Interviewer: The target is V-type sodium ATPase subunit G from Enterococcus hirae: MTYKIGVVGDKDSVSPFRLFGFDVQHGTTKTEIRKTIDEMAKNEYGVIYITEQCANLVPETIERYKGQLTPAIILIPSHQGTLGIGLEEIQNSVEKAVGQNIL

The starting antibody Fv, numbered sequentially along each chain, is: VH: QVQLVQSGAEVKKPGSSVKVSCKASGGSISNFVIHWVRQAPGQGLEWIGRIVVLLDYINYNQKFKGRATITADKSTSTAYMELSSLRSEDTAVYYCARIDMTSPDPVMYWGQGTLVTVSS VL: QIQLTQSPSSLSASVGDRVTITCSASSSDGIIYWYQQKPGKAPKAWIYYASKLASGVPSRFSGSGSGTDYTLTISSLQPEDFATYYCQQNGDSSVTFGGGTKVEIK

Structure prediction before any mutation:
């Protein structure tokens, strides 16, 4: 794998992703979340998972990246634990990131 | 339920390498994060590293970087941890443990352990 | 890398006693998990997300805490609770374990 995977959200929803080796960032304000996502995009993050709650604070930031190949921004529920990310969601996010890196 | 079955005990000389296997019984490892953890006699637990099998995404404890190699073979549903340049301090029980990425609960399920003895 | 300090390193208690084990982290970034290990056996997941019991764990066990200070409590110690308990954290995407607390029954 030639790219990084980030996760942005509240501590309880996203901290378990550290067991997967993803770079976890806790978002608290609109400005902090926007800055974090923009910095990840500049630093070769291929995939950014973001909780729905945090995404709702930064809808313009999410929309800005919808039209770009990287990063793939994927909304996840604000649930406890591992969040039950489906195999298809994981596979799709990896395929999107790899396709962008090949270019 | 998927069980992790590890390879048998090994006795090794200093300077050699060991490769411990961790086979999923009753299912596939594709959805798992596999962690490797060791426990020296009378000591606590020490994390070696992990692999996200679907992604081939691997992280190591910095202490073991350069000596440990973690791999997985999806076709045989088996994960591996190889430790090189063995020393007597590497004598330990080596565990693999899994977390199912598709589960909402990040509960680790552990293999039975593999005793590796390094003796001169 | 986050350091975890468990206390005490060992204890002896009678059946029926209330037992409390503590785990202090060098940083408040992670979530604490607890494992039970009996002699000669692999660890078992016991408490996750600081306070949720793993499947099959008796209700006499509880976990609590926040920030850097966490506890595991057994409300009424039973003979089958003789084990070593480890806390674990992943606050920097590395995994670290506490030194363990051995619970011996008188």
């Amino acid at each position: 794998m030639t790219y990084k995977i980030g996760v942005v959200g509240d501590k309880d929803s996203v901290s378990p992703f550290r067991l997967f080796g993803f770079d976890v960032q806790h978002g608290t304000t609109k400005t902090e979340i926007r800055k974090t996502i923009d910095e990840m995009a500049k630093n070769e993050y291929g995939v950014i998972y973001i909780t729905e709650q945090c995404a709702n604070l930064v809808p313009e930031t999410i929309e800005r990246y919808k039209g770009q190949l990287t990063p793939a921004i994927i909304l996840i529920p604000s649930h406890q634990g591992t969040l039950g990310i489906g195999l298809e969601e994981i596979q799709n996010s990896v395929e999107k990131a790899v396709g962008q890196n090949i270019l | 339920q998927v069980q992790l079955v590890q390879s048998g005990a090994e006795v090794k000389k200093p300077g050699s390498s060991v490769k411990v296997s961790c086979k999923a019984s009753g299912g596939s490892i594709s959805n798992f994060v596999i962690h490797w953890v060791r426990q020296a006699p009378g000591q606590g637990l020490e994390w070696i590293g992990r692999i996200v099998v679907l992604l081939d995404y691997i992280n190591y404890n910095q202490k073991f970087k350069g000596r440990a190699t973690i791999t997985a073979d999806k076709s045989t549903s088996t994960a591996y941890m190889e430790l090189s340049s063995l020393r007597s301090e590497d004598t330990a029980v080596y565990y693999c443990a899994r977390i199912d990425m598709t589960s909402p609960d990040p509960v680790m399920y552990w293999g039975q352990g593999t005793l590796v003895t390094v003796s001169s | 890398q986050i350091q975890l300090t468990q206390s005490p390193s060992s204890l002896s208690a009678s059946v029926g006693d209330r037992v409390t084990i503590t785990c202090s982290a060098s940083s408040s970034d992670g979530i604490i998990y607890w494992y039970q290990q009996k002699p000669g056996k692999a660890p078992k997941a016991w408490i996750y997300y600081a306070s949720k019991l793993a499947s099959g764990v008796p209700s006499r066990f509880s976990g609590s805490g926040s920030g850097t200070d966490y506890t595991l409590t057994i409300s009424s110690l039973q003979p089958e609770d003789f084990a070593t308990y480890y806390c674990q954290q992943n606050g920097d995407s590395s995994v670290t374990f506490g030194g363990g607390t051995k619970v011996e029954i008188k």

Designer: All structures and binding effects here are computed predictions, not laboratory measurements.

Interviewer: Would you expect VH V33->L + VH L55->Y to destabilise the complex?

Designer: Yes, it is likely destabilised. VH V33 rests against target F20, and VH L55 against target F22 and V94. Larger side chains may crowd this hydrophobic patch, but the variant has no reliable pose to confirm that. The starting design remains the incumbent, our best so far.

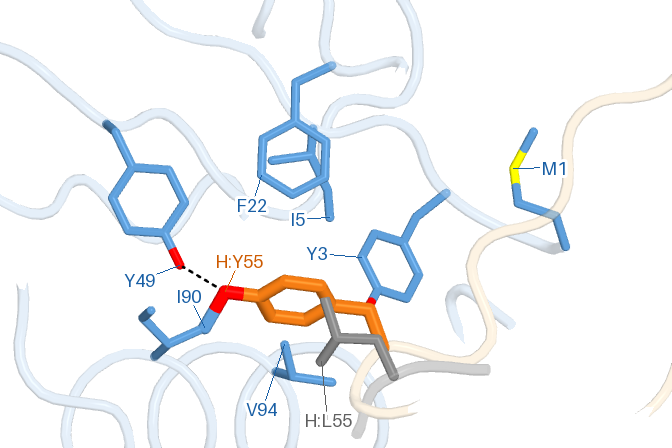
VH L55->Y near target F22, I90 and V94, with the old side chain gray, the new one orange and target residues blue. Dashes in these pictures mark polar contacts in a single prediction; only those that persist from model to model count as bonds in the text.

Interviewer: Does VH M101->L + VH P106->A strengthen the hold on the target?

Designer: No, predicted binding stays roughly where it was, so neither is kept. In CDR-H3, M101 touches target F20 and I90, while P106 has no steady partner. The variant's placement is too uncertain to interpret.

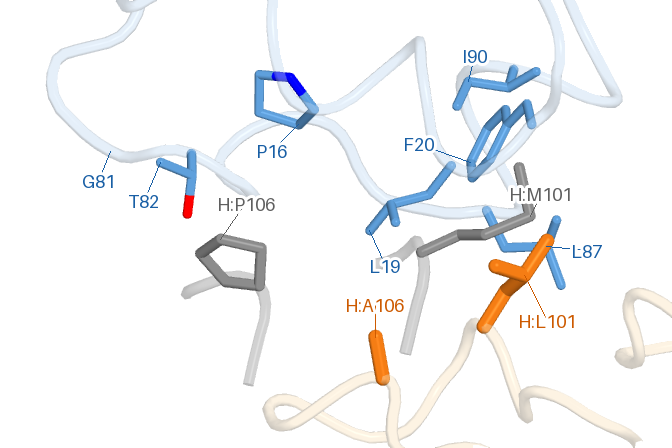
VH M101->L + VH P106->A near target L19, F20 and I90.

Interviewer: Is binding enhanced by VH M101->I?

Designer: No, it is predicted to be essentially unaltered. Isoleucine keeps target F20 and trades I90 for V94. As the pose shifts, VH L54 and L55 gain hydrophobic contacts while VH R50 loses hydrogen bonds, possibly an even exchange.

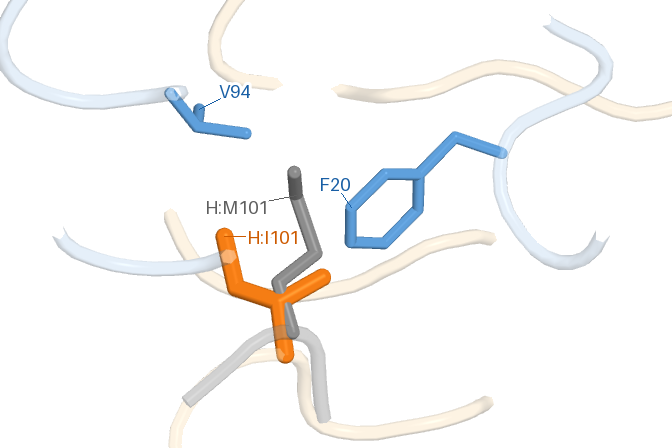
VH M101->I beside target F20 and V94, with the old binder overlaid on the new pose.

Interviewer: I need a binder at least as good as the incumbent. Does VH T102->L + VH P106->E + VL Y49->W + VL D92->W clear that bar?

Designer: Yes, it is a predicted match, though a tie leaves the incumbent in place. VL W92 reaches target K4, F22 and D23, where aspartate only grazed R18. VL W49 adds target S15, VH E106 meets L19, and VH L102 keeps L87. Lost VH R50 hydrogen bonds may offset the gains.

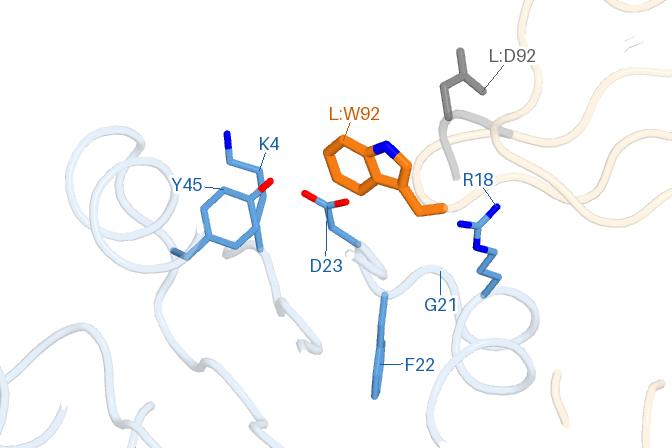
VL D92->W near target K4, F22 and D23, with the old binder overlaid on the new pose.

Interviewer: Would VL S93->P be expected to raise or lower binding?

Designer: Raise it, most likely, and this becomes the incumbent. The CDR-L3 serine hydrogen-bonds to the target F22 backbone, whereas proline merely brushes G21, so local contacts don't explain the gain. Proline may stiffen the loop and favor the shifted pose, where VH Y57 meets target K4 and VH M101 forms a backbone hydrogen bond with target G84.

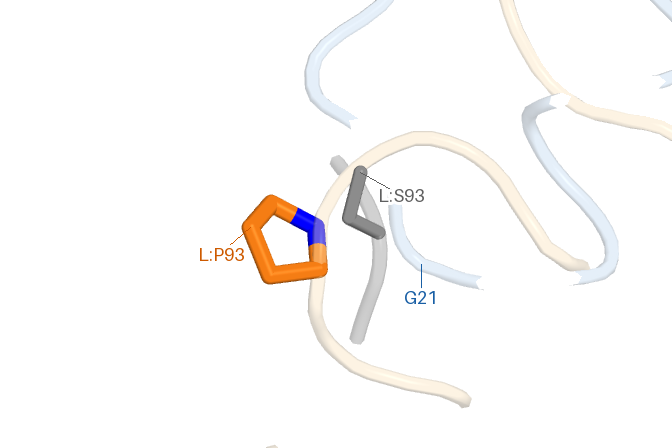
VL S93->P beside target G21, with the old binder overlaid on the new pose.

Interviewer: If VH I29->L + VH T102->L + VH P106->E + VL N90->F were the only difference from the incumbent, would binding remain the same?

Designer: Yes, about the same in the prediction. VH position 102 moves from target G84 to E88, and VH 106 keeps target L19 but loses L83. VL 90 touches target L19 either way, and VH 29 has no steady contact. Nothing carries forward.

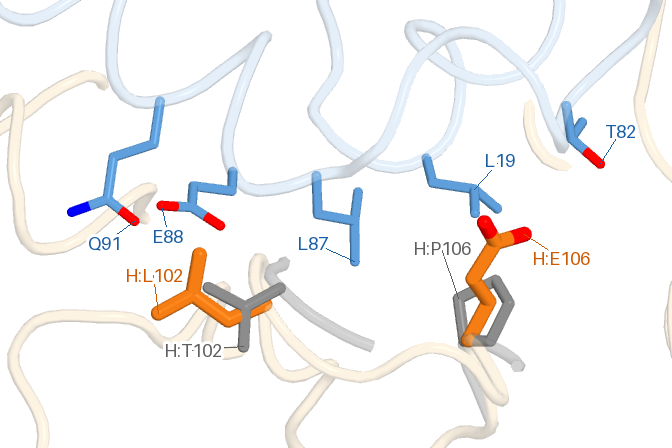
VH P106->E + VH T102->L near target L19 and E88, with the old binder overlaid on the new pose.

Interviewer: Would you expect VH L54->F to destabilise the complex?

Designer: Yes, it is likely destabilised. The CDR-H2 ring adds target L87 and I90 to leucine's Q91 contact, but the hydrogen bond to target G84 disappears, along with VH R50's contact with F20. A local gain may cost more elsewhere.

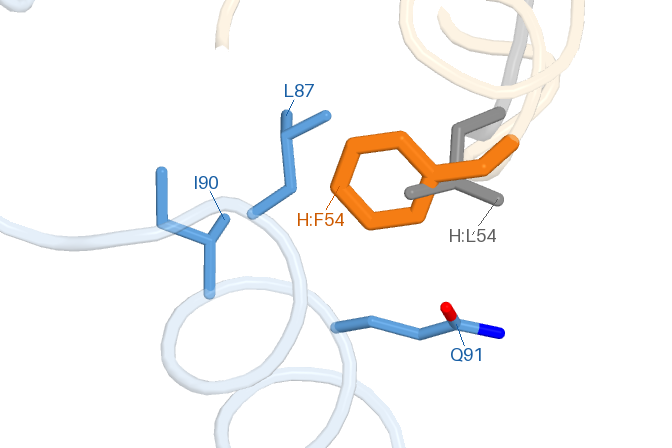
VH L54->F beside target L87, I90 and Q91.

Interviewer: Does VH V33->M + VH R50->H + VL D29->R + VL Y33->M strengthen the hold?

Designer: No, modelled binding gets weaker. VL R29 forms a salt bridge with target D23 but sits near the likewise positive R18. VH H50 and VL M33 only skim target F20 and L19, respectively, where their predecessors packed. Repulsion or looser packing could be responsible; this round cannot separate them.

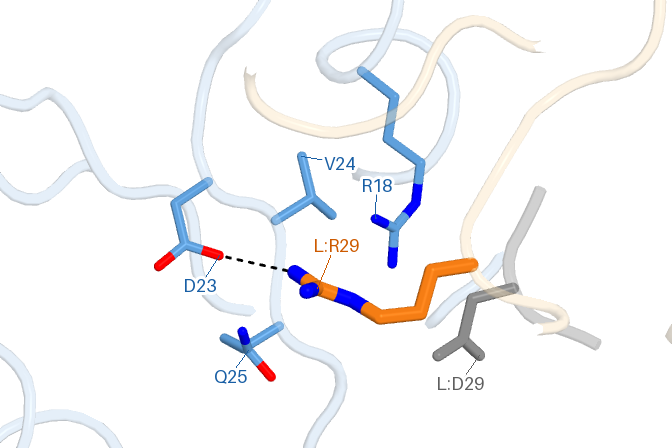
VL D29->R near target R18 and D23.

Interviewer: Is binding enhanced by VH T102->L alone?

Designer: No, it is predicted to be diminished. Leucine keeps target G84 and adds L87, but neighboring VH M101 loses its backbone bond to G84. That may contribute, although the same loss occurs in the sixth round's tie.

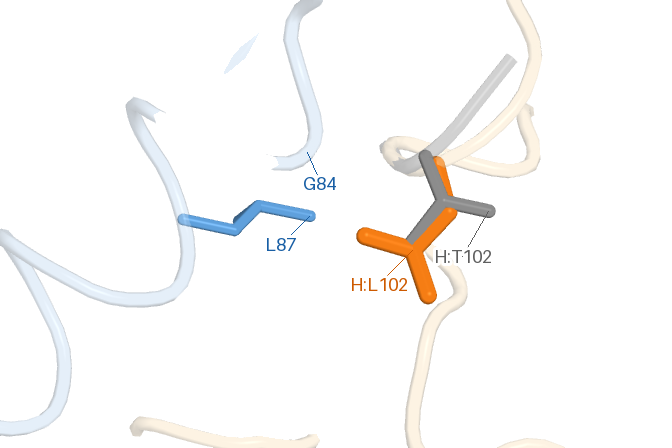
VH T102->L beside target G84 and L87.

Interviewer: Is VH M101->T + VL D29->E at least as good as the incumbent?

Designer: Yes, it slightly surpasses it in the prediction, and both replacements carry forward. The smaller threonine still touches target F20 and L87. In CDR-L1, glutamate retains the backbone hydrogen bond to target R18 and also lies against that residue, perhaps through its longer reach. Neither replacement can be credited alone.

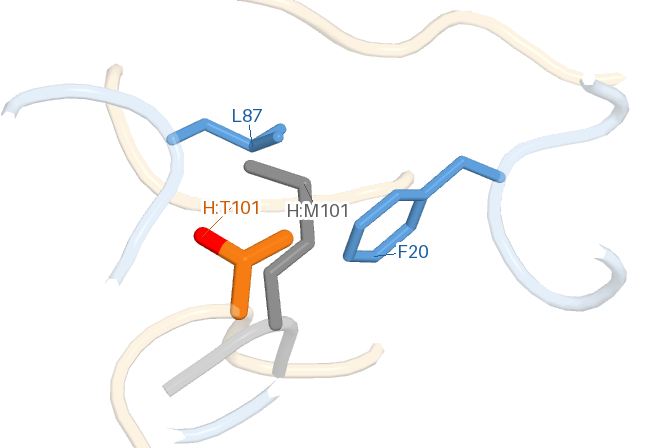
VH M101->T beside target F20 and L87.

Interviewer: Would VH L54->F + VL D92->S be expected to raise or lower binding?

Designer: Neither; it is predicted to leave binding about unchanged. VH 54 moves along the target helix from L87 and E88 to Q91, V94 and E95, and VL S92 hydrogen-bonds to the target F22 backbone. Losses, including VL E29's bond to target R18, may cancel this. The incumbent stays.

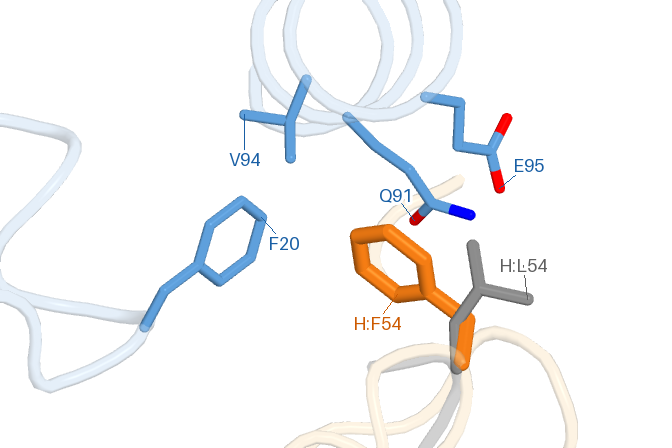
VH L54->F near target Q91, V94 and E95, with the old binder overlaid on the new pose.

Interviewer: If VH N59->H were the only difference, would binding remain the same?

Designer: Yes, that is the expectation, so it isn't kept. Asparagine grazes target F20 and G21, while histidine sits against G21 and hydrogen-bonds to its backbone. Nearby VH L54 and L55 lose contacts, perhaps balancing that gain.

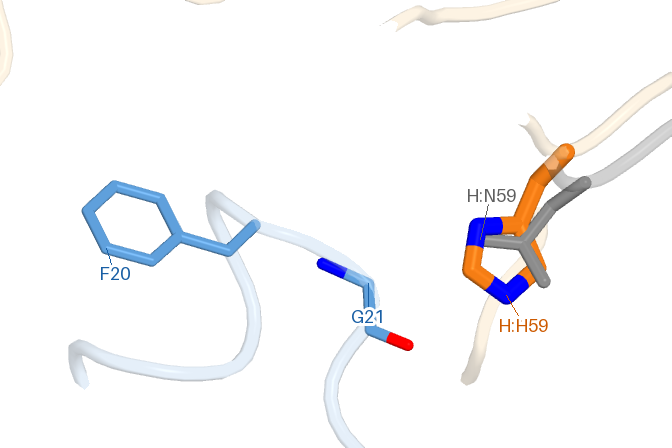
VH N59->H beside target F20 and G21.

Interviewer: Would you expect VH I29->L + VH P106->S + VL N90->F + VL S94->D to destabilise the complex?

Designer: No, stability likely stays the same, as does the incumbent. VH S106 only skims target L19 and L83, where proline packed, while VL F90 maintains contact with L19. The other two positions have no steady partner. A new hydrogen bond from VL E29 to target H26 may compensate.

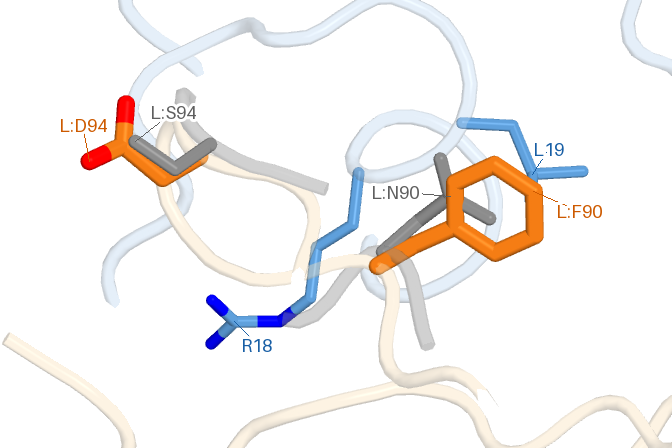
VL N90->F + VL S94->D with target R18 and L19.

Interviewer: Does VH T101->V strengthen the hold?

Designer: No, predicted binding gets far weaker. Valine keeps target F20 but trades L87 for Q91, and VH L54 loses target L87 and E88. Swapping a hydroxyl for a methyl may disturb this particular loop arrangement. Yet nonpolar residues are tolerated here in earlier rounds, and the contacts don't explain so large a drop.

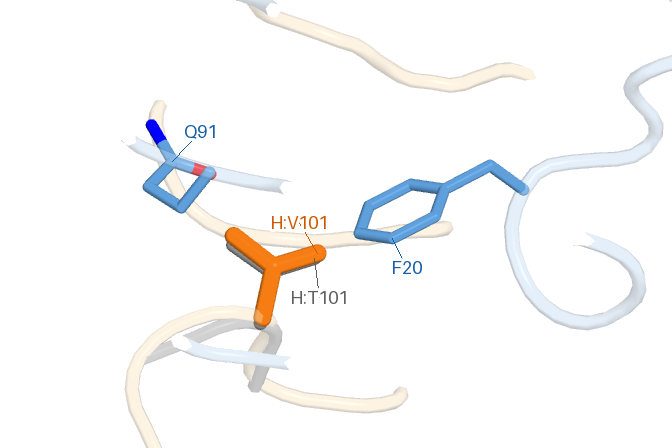
VH T101->V beside target F20 and Q91, with the old binder overlaid on the new pose.

Interviewer: Is binding enhanced by VH F32->Y + VH P106->S + VL E29->V + VL N90->F?

Designer: No, computed binding is essentially unaltered, and none is kept. VL V29 gives up target R18 while VL F90 picks it up, possibly compensating. VH 106 moves from target L19 and L83 to L87, and VH 32 still has no steady contact.

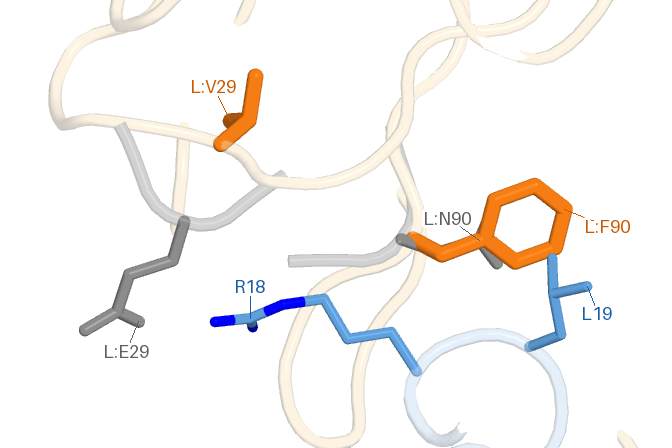
VL N90->F + VL E29->V with target R18 and L19, the old binder overlaid on the new pose.

Interviewer: Does VH L54->F + VH P106->A + VL N90->F + VL D92->S clear the incumbent's bar?

Designer: Yes, it is predicted to surpass it, and becomes the incumbent. In a shifted pose, VH 54 leaves target L87 and E88 for F20, Q91, V94 and E95. VH A106 takes up target L87, and VL F90 stays on L19. VL S92 hydrogen-bonds to the target backbone at F22 and V24, where aspartate only brushed R18. Since the replacements at VH 54 and VL 92 merely tie as a pair, the benefit seems to need one or both of the others.

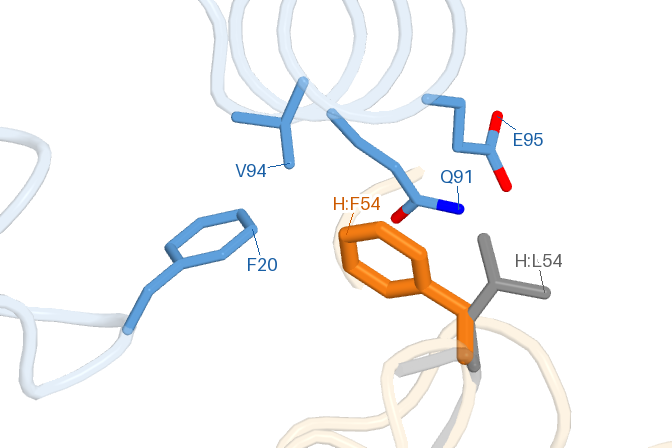
VH L54->F near target F20, Q91, V94 and E95, with the old binder overlaid on the new pose.

Interviewer: Would VH F54->R be expected to raise or lower binding?

Designer: Lower it, most likely. Arginine leaves the ring's site by target F20 and V94 for L87 and E88. The pose shifts, breaking hydrogen bonds from VH N31 to target Q91 and VH T101 to target E88. A flexible, charged side chain probably suits that partly hydrophobic site poorly.

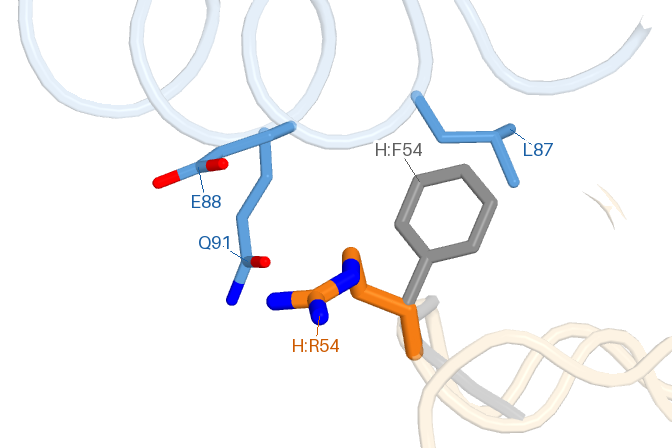
VH F54->R near target L87, E88 and Q91, with the old binder overlaid on the new pose.

Interviewer: If VH V33->F + VH L55->W + VH T102->M + VL G91->D were the only difference, would binding remain the same?

Designer: No, it is predicted to decrease, and the binder adopts a different pose. VH 55 leaves target F22 and V94 for a patch around I76 and P77, joined by VH F33. VH M102 loses target E88, and VL D91 has no steady partner. The added bulk may not fit the original site.

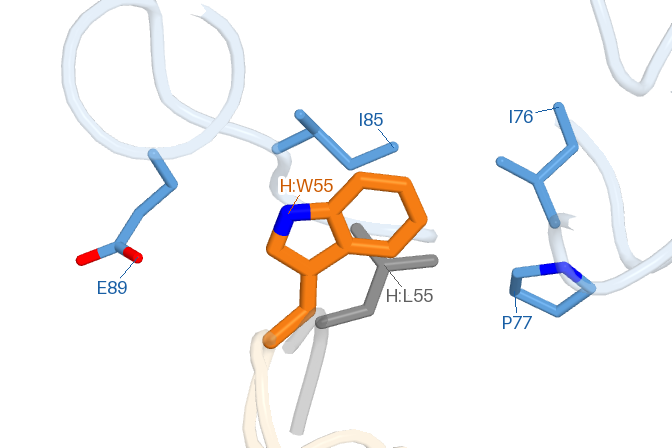
VH L55->W near target I76, P77, I85 and E89, with the old binder overlaid on the new pose.

Interviewer: Which design comes out best overall?

Designer: The one carrying VH L54->F + VH M101->T + VH P106->A + VL D29->E + VL N90->F + VL D92->S + VL S93->P. It is predicted to bind far better than the start, with moderate confidence in its interface.

Its sequence is: VH: QVQLVQSGAEVKKPGSSVKVSCKASGGSISNFVIHWVRQAPGQGLEWIGRIVVFLDYINYNQKFKGRATITADKSTSTAYMELSSLRSEDTAVYYCARIDTTSPDAVMYWGQGTLVTVSS VL: QIQLTQSPSSLSASVGDRVTITCSASSSEGIIYWYQQKPGKAPKAWIYYASKLASGVPSRFSGSGSGTDYTLTISSLQPEDFATYYCQQFGSPSVTFGGGTKVEIK

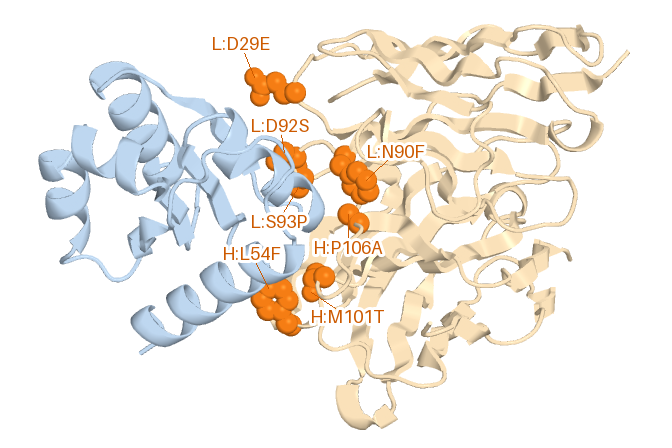
The final complex, with the target pale blue, the binder pale orange and side chains that differ from the start as orange spheres.

Interviewer: What does this target want from a binder?

Designer: The predictions favor hydrophobic cover over target L19, F20, F22 and V94. VL I31, Y49 and F90 surround L19, while VH V52, F54, L55 and Y57 cover the rest with aliphatic and aromatic side chains. Polar partners border that patch: acidic VL E29 pairs with target R18, small VL S92 bonds to the target backbone, and VH N31 and T101 bond to target Q91.

They also favor proline at VL 93, the only replacement that helps alone, and strongly prefer threonine to valine at VH 101. Phenylalanine at VH 54 is favored only in company, here with VH A106, VL F90 and VL S92. They argue against arginine at VH 54, leucine alone at VH 102, and, less certainly, enlarging VH 33 and 55 together. Extra contacts at one position often come with losses elsewhere, so each replacement needs judging across the whole interface.